# Antibody Fv variants against a CdiA-CT RNase A domain

The target was a bacterial CdiA-CT RNase A domain-containing protein from Streptomycetaceae.

Target sequence, possibly a single domain: MRTRSATYPDRETAQWATQQVVTANEQLIHRWLAQSTRARLSIEAAWPARQEPVGRVLLQAMMLAGREPVEVRAARVVLRRDPARPHGFAVHATFPIHL

Starting Fv, with heavy chain (HC) and light chain (LC) each numbered sequentially: VH: QVQLVQSGAEVKKPGSSVKVSCKASGYTFTDYFMEWVRQAPGQGLEWMGIINPRLSFTDYNQRFKGRVTITADESTSTAYMELSSLRSEDTAVYYCARGNILSSDALDLWGQGTLVTVSS VL: DIVMTQTPLSLSVTPGQPASISCRSSQSLVDDFGDTFLHWYLQKPGQSPQLLIYEASNRASGVPDRFSGSGSGTDFTLKISRVEAEDVGVYYCMQSLDPPFTFGQGTKLEIK

Computed backbone of the complex, before any changes:
């Protein structure tokens, strides 16, 4: 299902969601840094019980049907390798997702 | 200056082992992968294995079937490759090469090579 | 293992003329993020290999702009717009996507 638009409502929510995705995937990140030569890693997390959504997503099928974006409670983060950073990586991209 | 300097040429008998060193200077040793590549006389390049010096993770070309051991000493910025149970087919120039993590593991710096000759 | 196939294995070029070297892989060298794990090296006579092109199309530091790389997926090309005497040697493509990392057979470039 193809995403056409994904937006966080504000900087604070983007920062919170991004940090939560990274924290939830610490073991996967460590394995990637140690055992892979791949330049990027995609990770995600969801918070289905969260009272506030973390963002809005418009899928291609929804756009073709003339529908509005939906509120979502999940996010994806793409990391890139960065050995100059203490943790060995940096955030390349972060966005809410529809699961 | 940024360089990789390898130990000198060796002549070995079949069945013995060889350990080649590769000293890195001019850059942060643990920021890059270190890899070993060999070249038999008149032949192409053959990848032997890789070490991530920061995390001590290694991976090897299975065609060597456990005969290769790669290690690194962070305190001296030196990588080592040991090849055991030597055969005449192992006669080659052995290179260390630095893998650039930011460039999809491009080998952007090479040692001068170490000739290992295996003869009876 | 990812098989890397270079063509031609040898070429002889008049100075000042272009040269083109092809490299094909047995599977795609582009990952899900669009990153490309294909690199080109030159080994001049009597020397260690040196990096020419990384990630299919980026020139390494100090490499003249007459060298260019292109391609994606499984088909890659190294071009020299005007060959000079210092360009003689053996050219290798290499994949760094999946271990064991593998090289093409090499393309020997000579001057006529």
């Amino acid at each position: 299902m193809r995403t056409r638009s994904a937006t966080y409502p504000d900087r604070e929510t983007a920062q919170w969601a991004t940090q939560q995705v990274v924290t939830a995937n610490e073991q996967l990140i460590h394995r990637w840094l140690a055992q892979s030569t791949r330049a990027r890693l995609s990770i995600e997390a969801a918070w289905p019980a969260r009272q506030e959504p973390v963002g809005r997503v418009l899928l291609q099928a929804m756009m073709l049907a003339g529908r509005e974006p939906v509120e979502v409670r999940a996010a994806r983060v793409v990391l890139r390798r960065d050995p100059a950073r203490p943790h060995g990586f940096a955030v390349h991209a972060t966005f809410p997702i529809h699961l | 200056q940024v360089q990789l300097v390898q130990s000198g040429a060796e002549v070995k008998k079949p069945g013995s082992s060889v350990k080649v060193s590769c000293k890195a200077s001019g850059y942060t040793f643990t920021d890059y992968f270190m890899e070993w590549v060999r070249q038999a006389p008149g032949q192409g390049l053959e990848w032997m294995g890789i070490i991530n010096p920061r995390l001590s993770f290694t991976d090897y070309n299975q065609r060597f079937k456990g005969r290769v051991t790669i290690t690194a000493d962070e305190s001296t910025s030196t990588a080592y490759m040991e090849l055991s149970s030597l055969r005449s087919e192992d006669t080659a120039v052995y290179y260390c090469a630095r893998g650039n993590i930011l460039s999809s593991d491009a080998l952007d710096l090479w040692g001068q090579g170490t000739l290992v000759t295996v003869s009876s | 293992d990812i098989v890397m196939t270079q063509t031609p294995l040898s070429l002889s070029v008049t100075p000042g003329q272009p040269a083109s070297i092809s490299c094909r892989s047995s599977q795609s060298l582009v990952d899900d993020f669009g990153d490309t794990f294909l690199h080109w090296y030159l080994q001049k006579p009597g020397q260690s290999p040196q990096l020419l092109i990384y990630e299919a199309s980026n020139r390494a530091s100090g490499v003249p702009d007459r060298f260019s790389g292109s391609g994606s997926g499984t088909d890659f090309t190294l071009k020299i717009s005007r060959v000079e005497a210092e360009d003689v040697g053996v050219y290798y493509c290499m994949q760094s996507l999946d271990p064991p990392f593998t090289f093409g057979q090499g393309t020997k470039l000579e001057i006529k």

All structures and binding outcomes here were predicted by computer, and none was measured.

## CDR-L1 and the strand at target Arg40

The first variant put isoleucine in place of LC Phe33, whose ring lay against target strand residues Arg40, Leu41, Ser42 and Val78. The reference, meaning the best design so far and here the starting Fv, was predicted to remain the better binder. The variant had no reliable placement on the target, so contacts could not explain the loss.

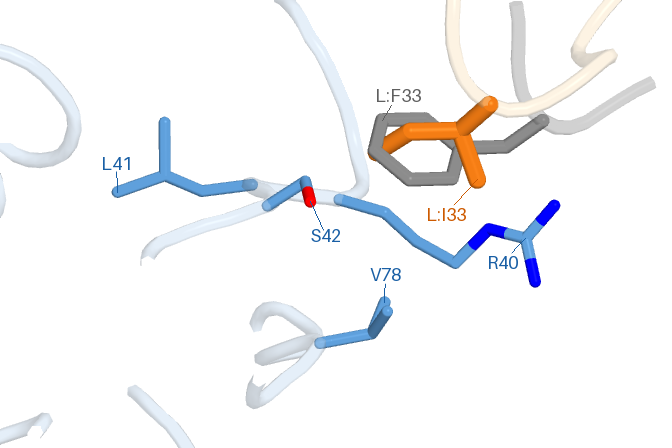
Isoleucine (orange) in place of LC Phe33 (gray), with target Arg40, Leu41, Ser42 and Val78 (blue). Only one of the repeated predictions is pictured each time, with dashes for its possible hydrogen bonds; the description keeps to bonds found in a majority of the models.

Leucine in place of LC Phe33 altered the side chain on that same patch. Predicted binding was lower, and phenylalanine stayed. This complex was also too uncertain to show what the new residue touched.

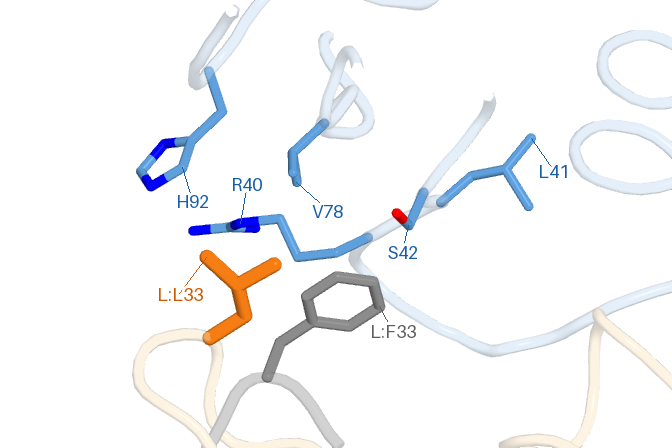
Leucine in place of LC Phe33, with target Arg40, Leu41, Ser42, Val78 and His92.

## The target helix, Thr37 loop and adjoining strand

Tyrosine went in place of HC Leu55, a CDR-H2 residue resting on target Leu33 and Ala34 in a helix. The computed effect on binding was strongly favorable, and this variant became the reference. Tyrosine kept those contacts and also reached target His30. A broad aromatic ring probably covered the helix surface better than leucine had.

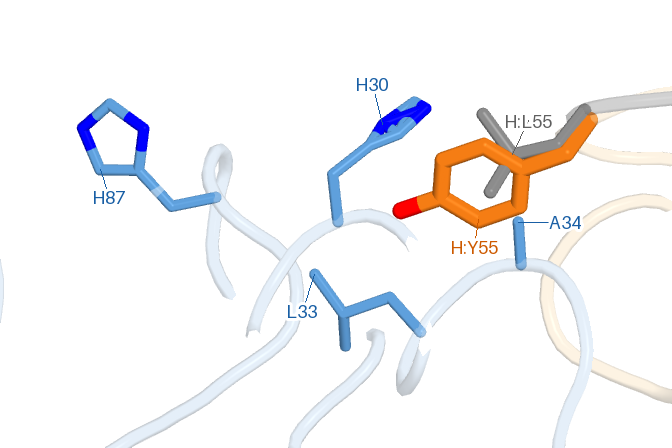
Tyrosine in place of HC Leu55, with target His30, Leu33, Ala34 and His87.

In CDR-H1, tyrosine in place of HC Phe33 added a hydroxyl to a ring that sat against target Thr37. The reference was expected to bind better and was kept. The Fv adopted a different pose, with the tyrosine only grazing target Glu44. The original site may have had no room for a hydroxyl.

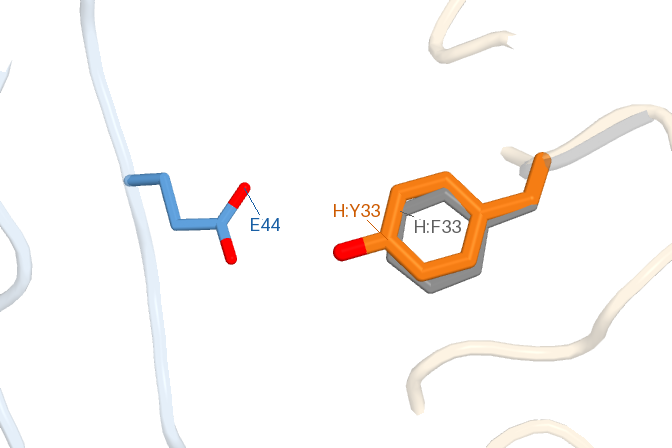
Tyrosine in place of HC Phe33, with target Glu44 and the earlier Fv superimposed on the new pose.

Leucine in place of LC Phe33 was tried again, now alongside HC Tyr55. Here the phenylalanine contacted target Arg40, Leu41, Ser42 and Val78, and its backbone hydrogen-bonded to Arg40. Modelled binding was higher, and LC Leu33 was carried forward. Leucine preserved all those interactions, so the contacts did not explain the gain. Only HC Tyr55 distinguished this variant from the earlier leucine one, suggesting that a firmer hold on the helix changed what the LC could accommodate.

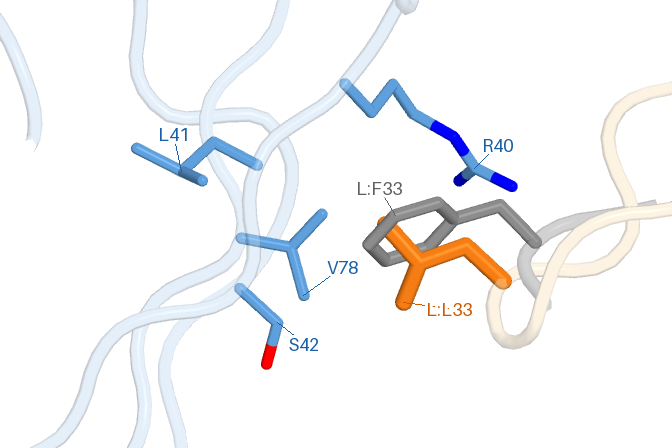
Leucine in place of LC Phe33, with target Arg40, Leu41, Ser42 and Val78.

Asparagine in place of HC Asp105 removed a negative charge from CDR-H3 where it met target Thr37. The predicted effect on binding was neutral, and aspartate was retained. Asparagine still touched Thr37, although HC Ile101 lost its contact with target Pro83. The two side chains are similar in shape, which probably mattered more here than charge.

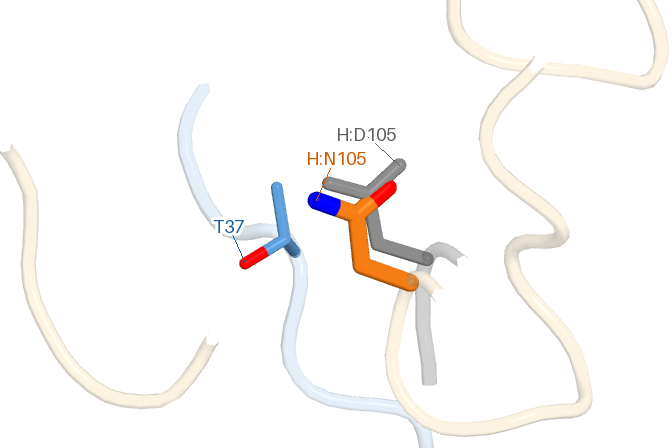
Asparagine in place of HC Asp105, with target Thr37.

Tyrosine in place of HC Phe33, the ring on target Thr37, was revisited with LC Leu33 present. The reference was predicted to be by far the better binder, and it stood. The tyrosine formed a hydrogen bond to target Glu44, but the Fv again sat differently. That bond apparently could not make up for leaving the original arrangement.

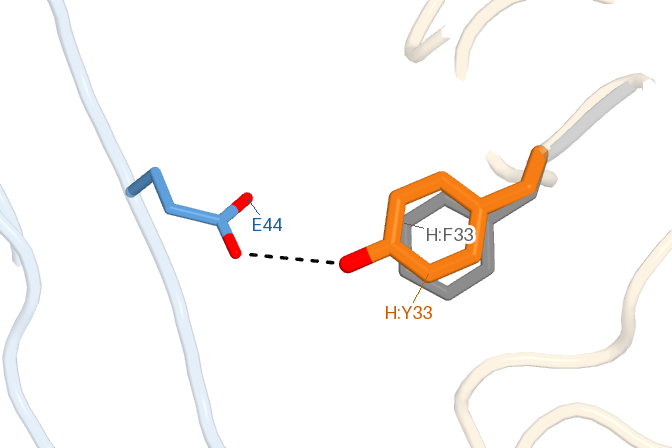
Tyrosine in place of HC Phe33, with target Glu44 and the earlier Fv overlaid on the variant's pose.

## The HC loops and their target partners

Tyrosine went in place of HC Arg54, which hydrogen-bonded from CDR-H2 to the backbone of target Pro83. Computed binding was much lower, so arginine stayed. No dependable pose emerged. Arginine's long, flexible side chain is well suited to donating a hydrogen bond to a backbone carbonyl, and a rigid ring may have been unable to do the same.

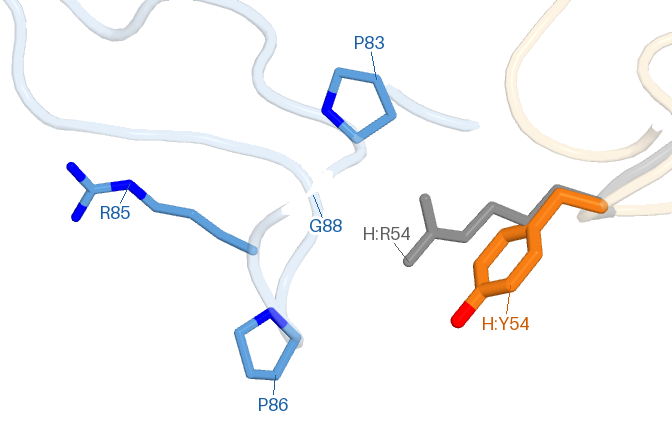
Tyrosine in place of HC Arg54, overlaid on the earlier pose, with target Pro83, Arg85, Pro86 and Gly88.

Phenylalanine in place of HC Tyr55 removed the hydroxyl from a residue that, in this reference, touched target Leu33 and Ala34. The prediction for binding came out neutral, and tyrosine was kept. Phenylalanine covered both residues as well as target His30. This suggested that the ring, more than the hydroxyl, gave the advantage over leucine.

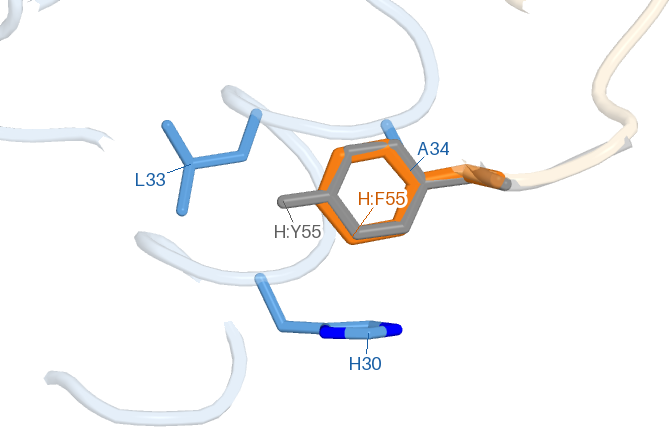
Phenylalanine in place of HC Tyr55, with target His30, Leu33 and Ala34.

Methionine in place of HC Phe33 exchanged the ring on target Thr37 for a flexible nonpolar chain. The reference was expected to outperform this variant by a wide margin and was retained. The Fv shifted, methionine settled against target His92 and Ala93, and HC Ile101 lost contact with target Pro83. Hydrophobic character alone seemed insufficient to hold the original position.

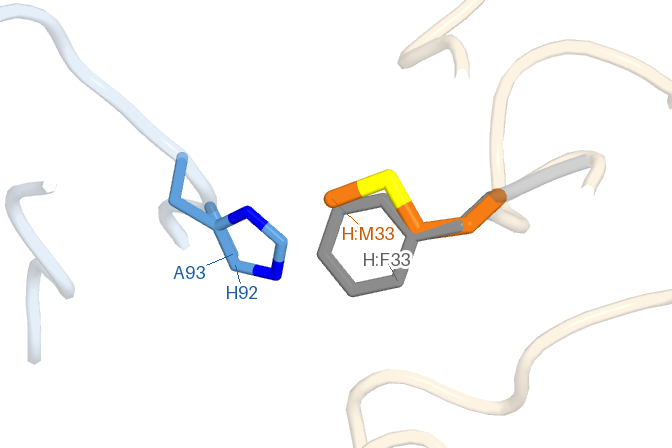
Methionine in place of HC Phe33, with target His92 and Ala93 and the earlier Fv superimposed on the new pose.

## Around target Thr37 and Arg38

Threonine went in place of LC Asp31, a CDR-L1 residue that only brushed target Arg38. Predicted binding fell sharply, and the swap was dropped. The variant could not be placed with confidence, and so slight an original contact did not explain so large a loss. The aspartate may have complemented the nearby positive charge or helped shape its own loop.

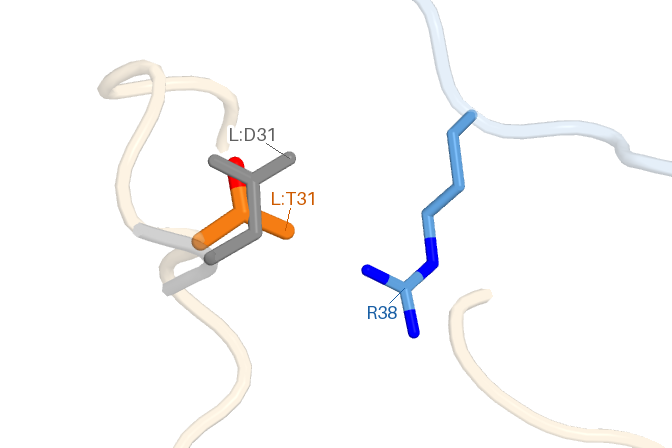
Threonine in place of LC Asp31, overlaid on the earlier pose, with target Arg38.

Serine in place of HC Phe33 put a small polar group where the ring had met target Thr37. The modelled effect on binding was strongly unfavorable, leaving the reference unchanged. The pose was too uncertain to interpret. Together with the tyrosine and methionine results, this suggested a site suited to a flat, nonpolar ring with nothing added at its tip.

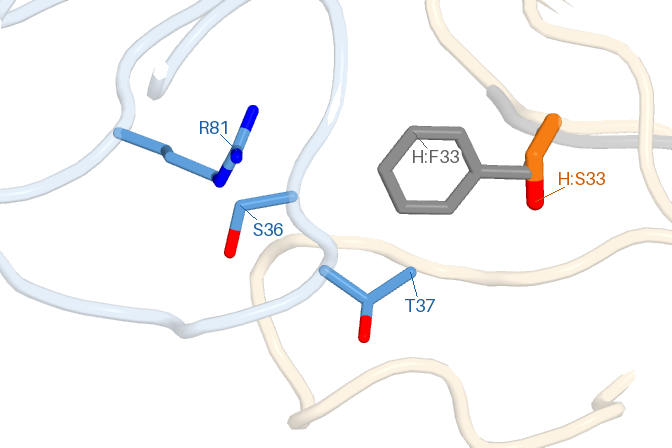
Serine in place of HC Phe33, overlaid on the earlier pose, with target Ser36, Thr37 and Arg81.

Tyrosine in place of LC Phe37 added a hydroxyl to a CDR-L1 ring lying against target Arg38. This variant was predicted to outperform the reference and replaced it. The ring stayed on Arg38, and the residue gained a hydrogen bond to the backbone of target Ala39. Unlike at HC position 33, the hydroxyl apparently found a partner without disturbing the existing packing.

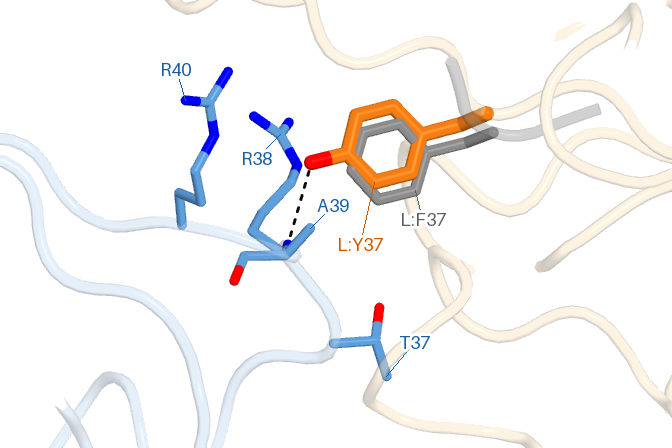
Tyrosine in place of LC Phe37, with target Thr37, Arg38, Ala39 and Arg40.

## The strand and helix flanking the loop

Methionine went in place of LC Leu33, which contacted target Arg40, Leu41, Ser42 and Val78 and hydrogen-bonded to Arg40 through its backbone. Computed binding was lower, and leucine stayed. Methionine kept the hydrogen bond and most of the packing but no longer touched target Leu41. Its unbranched, flexible chain probably filled the patch less well.

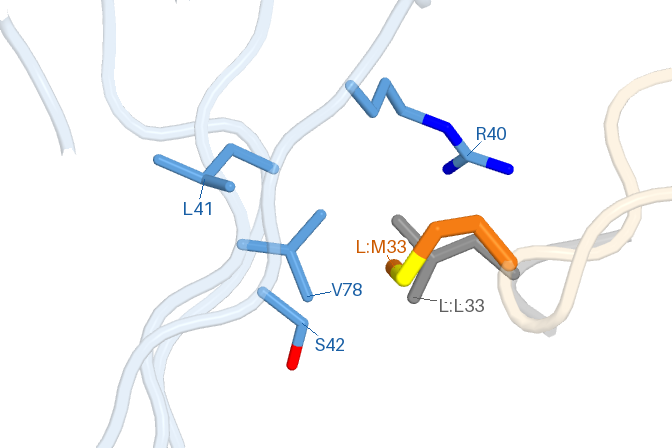
Methionine in place of LC Leu33, with target Arg40, Leu41, Ser42 and Val78.

Phenylalanine in place of HC Tyr55 was repeated with LC Tyr37 present, in a reference where HC Tyr55 lay on target His30, Leu33 and Ala34. The predicted effect on binding was again neutral, and tyrosine remained. Phenylalanine made the same contacts, supporting the inference that this hydroxyl was dispensable.

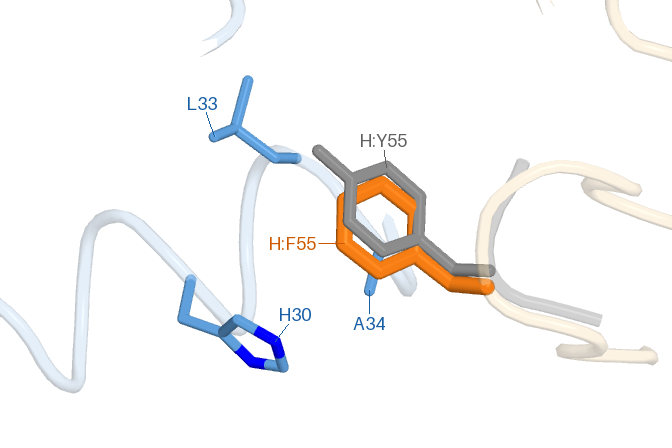
Phenylalanine in place of HC Tyr55, shown with target His30, Leu33 and Ala34.

## The whole interface

The best design carried HC Tyr55, LC Leu33 and LC Tyr37. It was predicted to bind far better than the starting Fv, and its interface was modelled with confidence.

Final sequence: VH: QVQLVQSGAEVKKPGSSVKVSCKASGYTFTDYFMEWVRQAPGQGLEWMGIINPRYSFTDYNQRFKGRVTITADESTSTAYMELSSLRSEDTAVYYCARGNILSSDALDLWGQGTLVTVSS VL: DIVMTQTPLSLSVTPGQPASISCRSSQSLVDDLGDTYLHWYLQKPGQSPQLLIYEASNRASGVPDRFSGSGSGTDFTLKISRVEAEDVGVYYCMQSLDPPFTFGQGTKLEIK

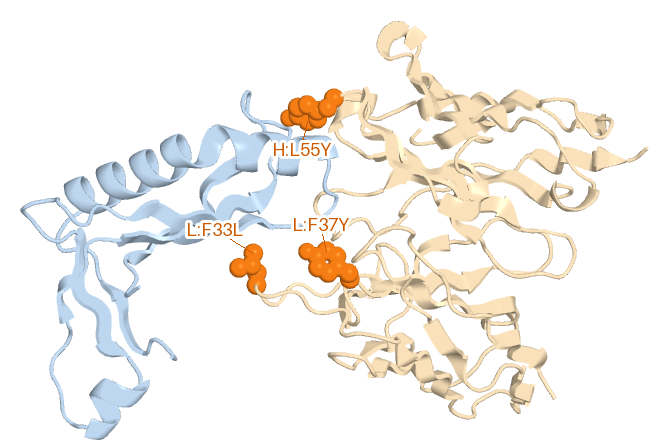
The final complex, with the target pale blue, the Fv pale orange and side chains that differ from the start as orange spheres.

The predictions favored an Fv that surrounded the target's Thr37 loop and held the helix and strand on either side. Target Thr37 was met by HC Phe33, LC Phe101 and HC Asp105, where asparagine served about equally. Target Arg38 lay against LC Leu97 and LC Tyr37, whose hydroxyl could reach the loop's backbone. Acidic residues suited this basic stretch, with salt bridges from LC Asp98 to target Arg38 and from LC Asp35 to target Arg40.

On the helix, the predictions favored tyrosine or phenylalanine at HC position 55, supported by HC Asn52 and Phe57. On the strand patch, they favored leucine at LC position 33, though only once HC Tyr55 was present. HC Arg54 bonded to the backbone of target Pro83, while HC Ile101 and Leu102 covered target Arg81.

The swaps to avoid, by these predictions, were tyrosine, methionine or serine in place of HC Phe33, tyrosine in place of HC Arg54, and threonine in place of LC Asp31. At LC position 33, methionine was also disfavored, as was isoleucine, which was tried only in the starting Fv.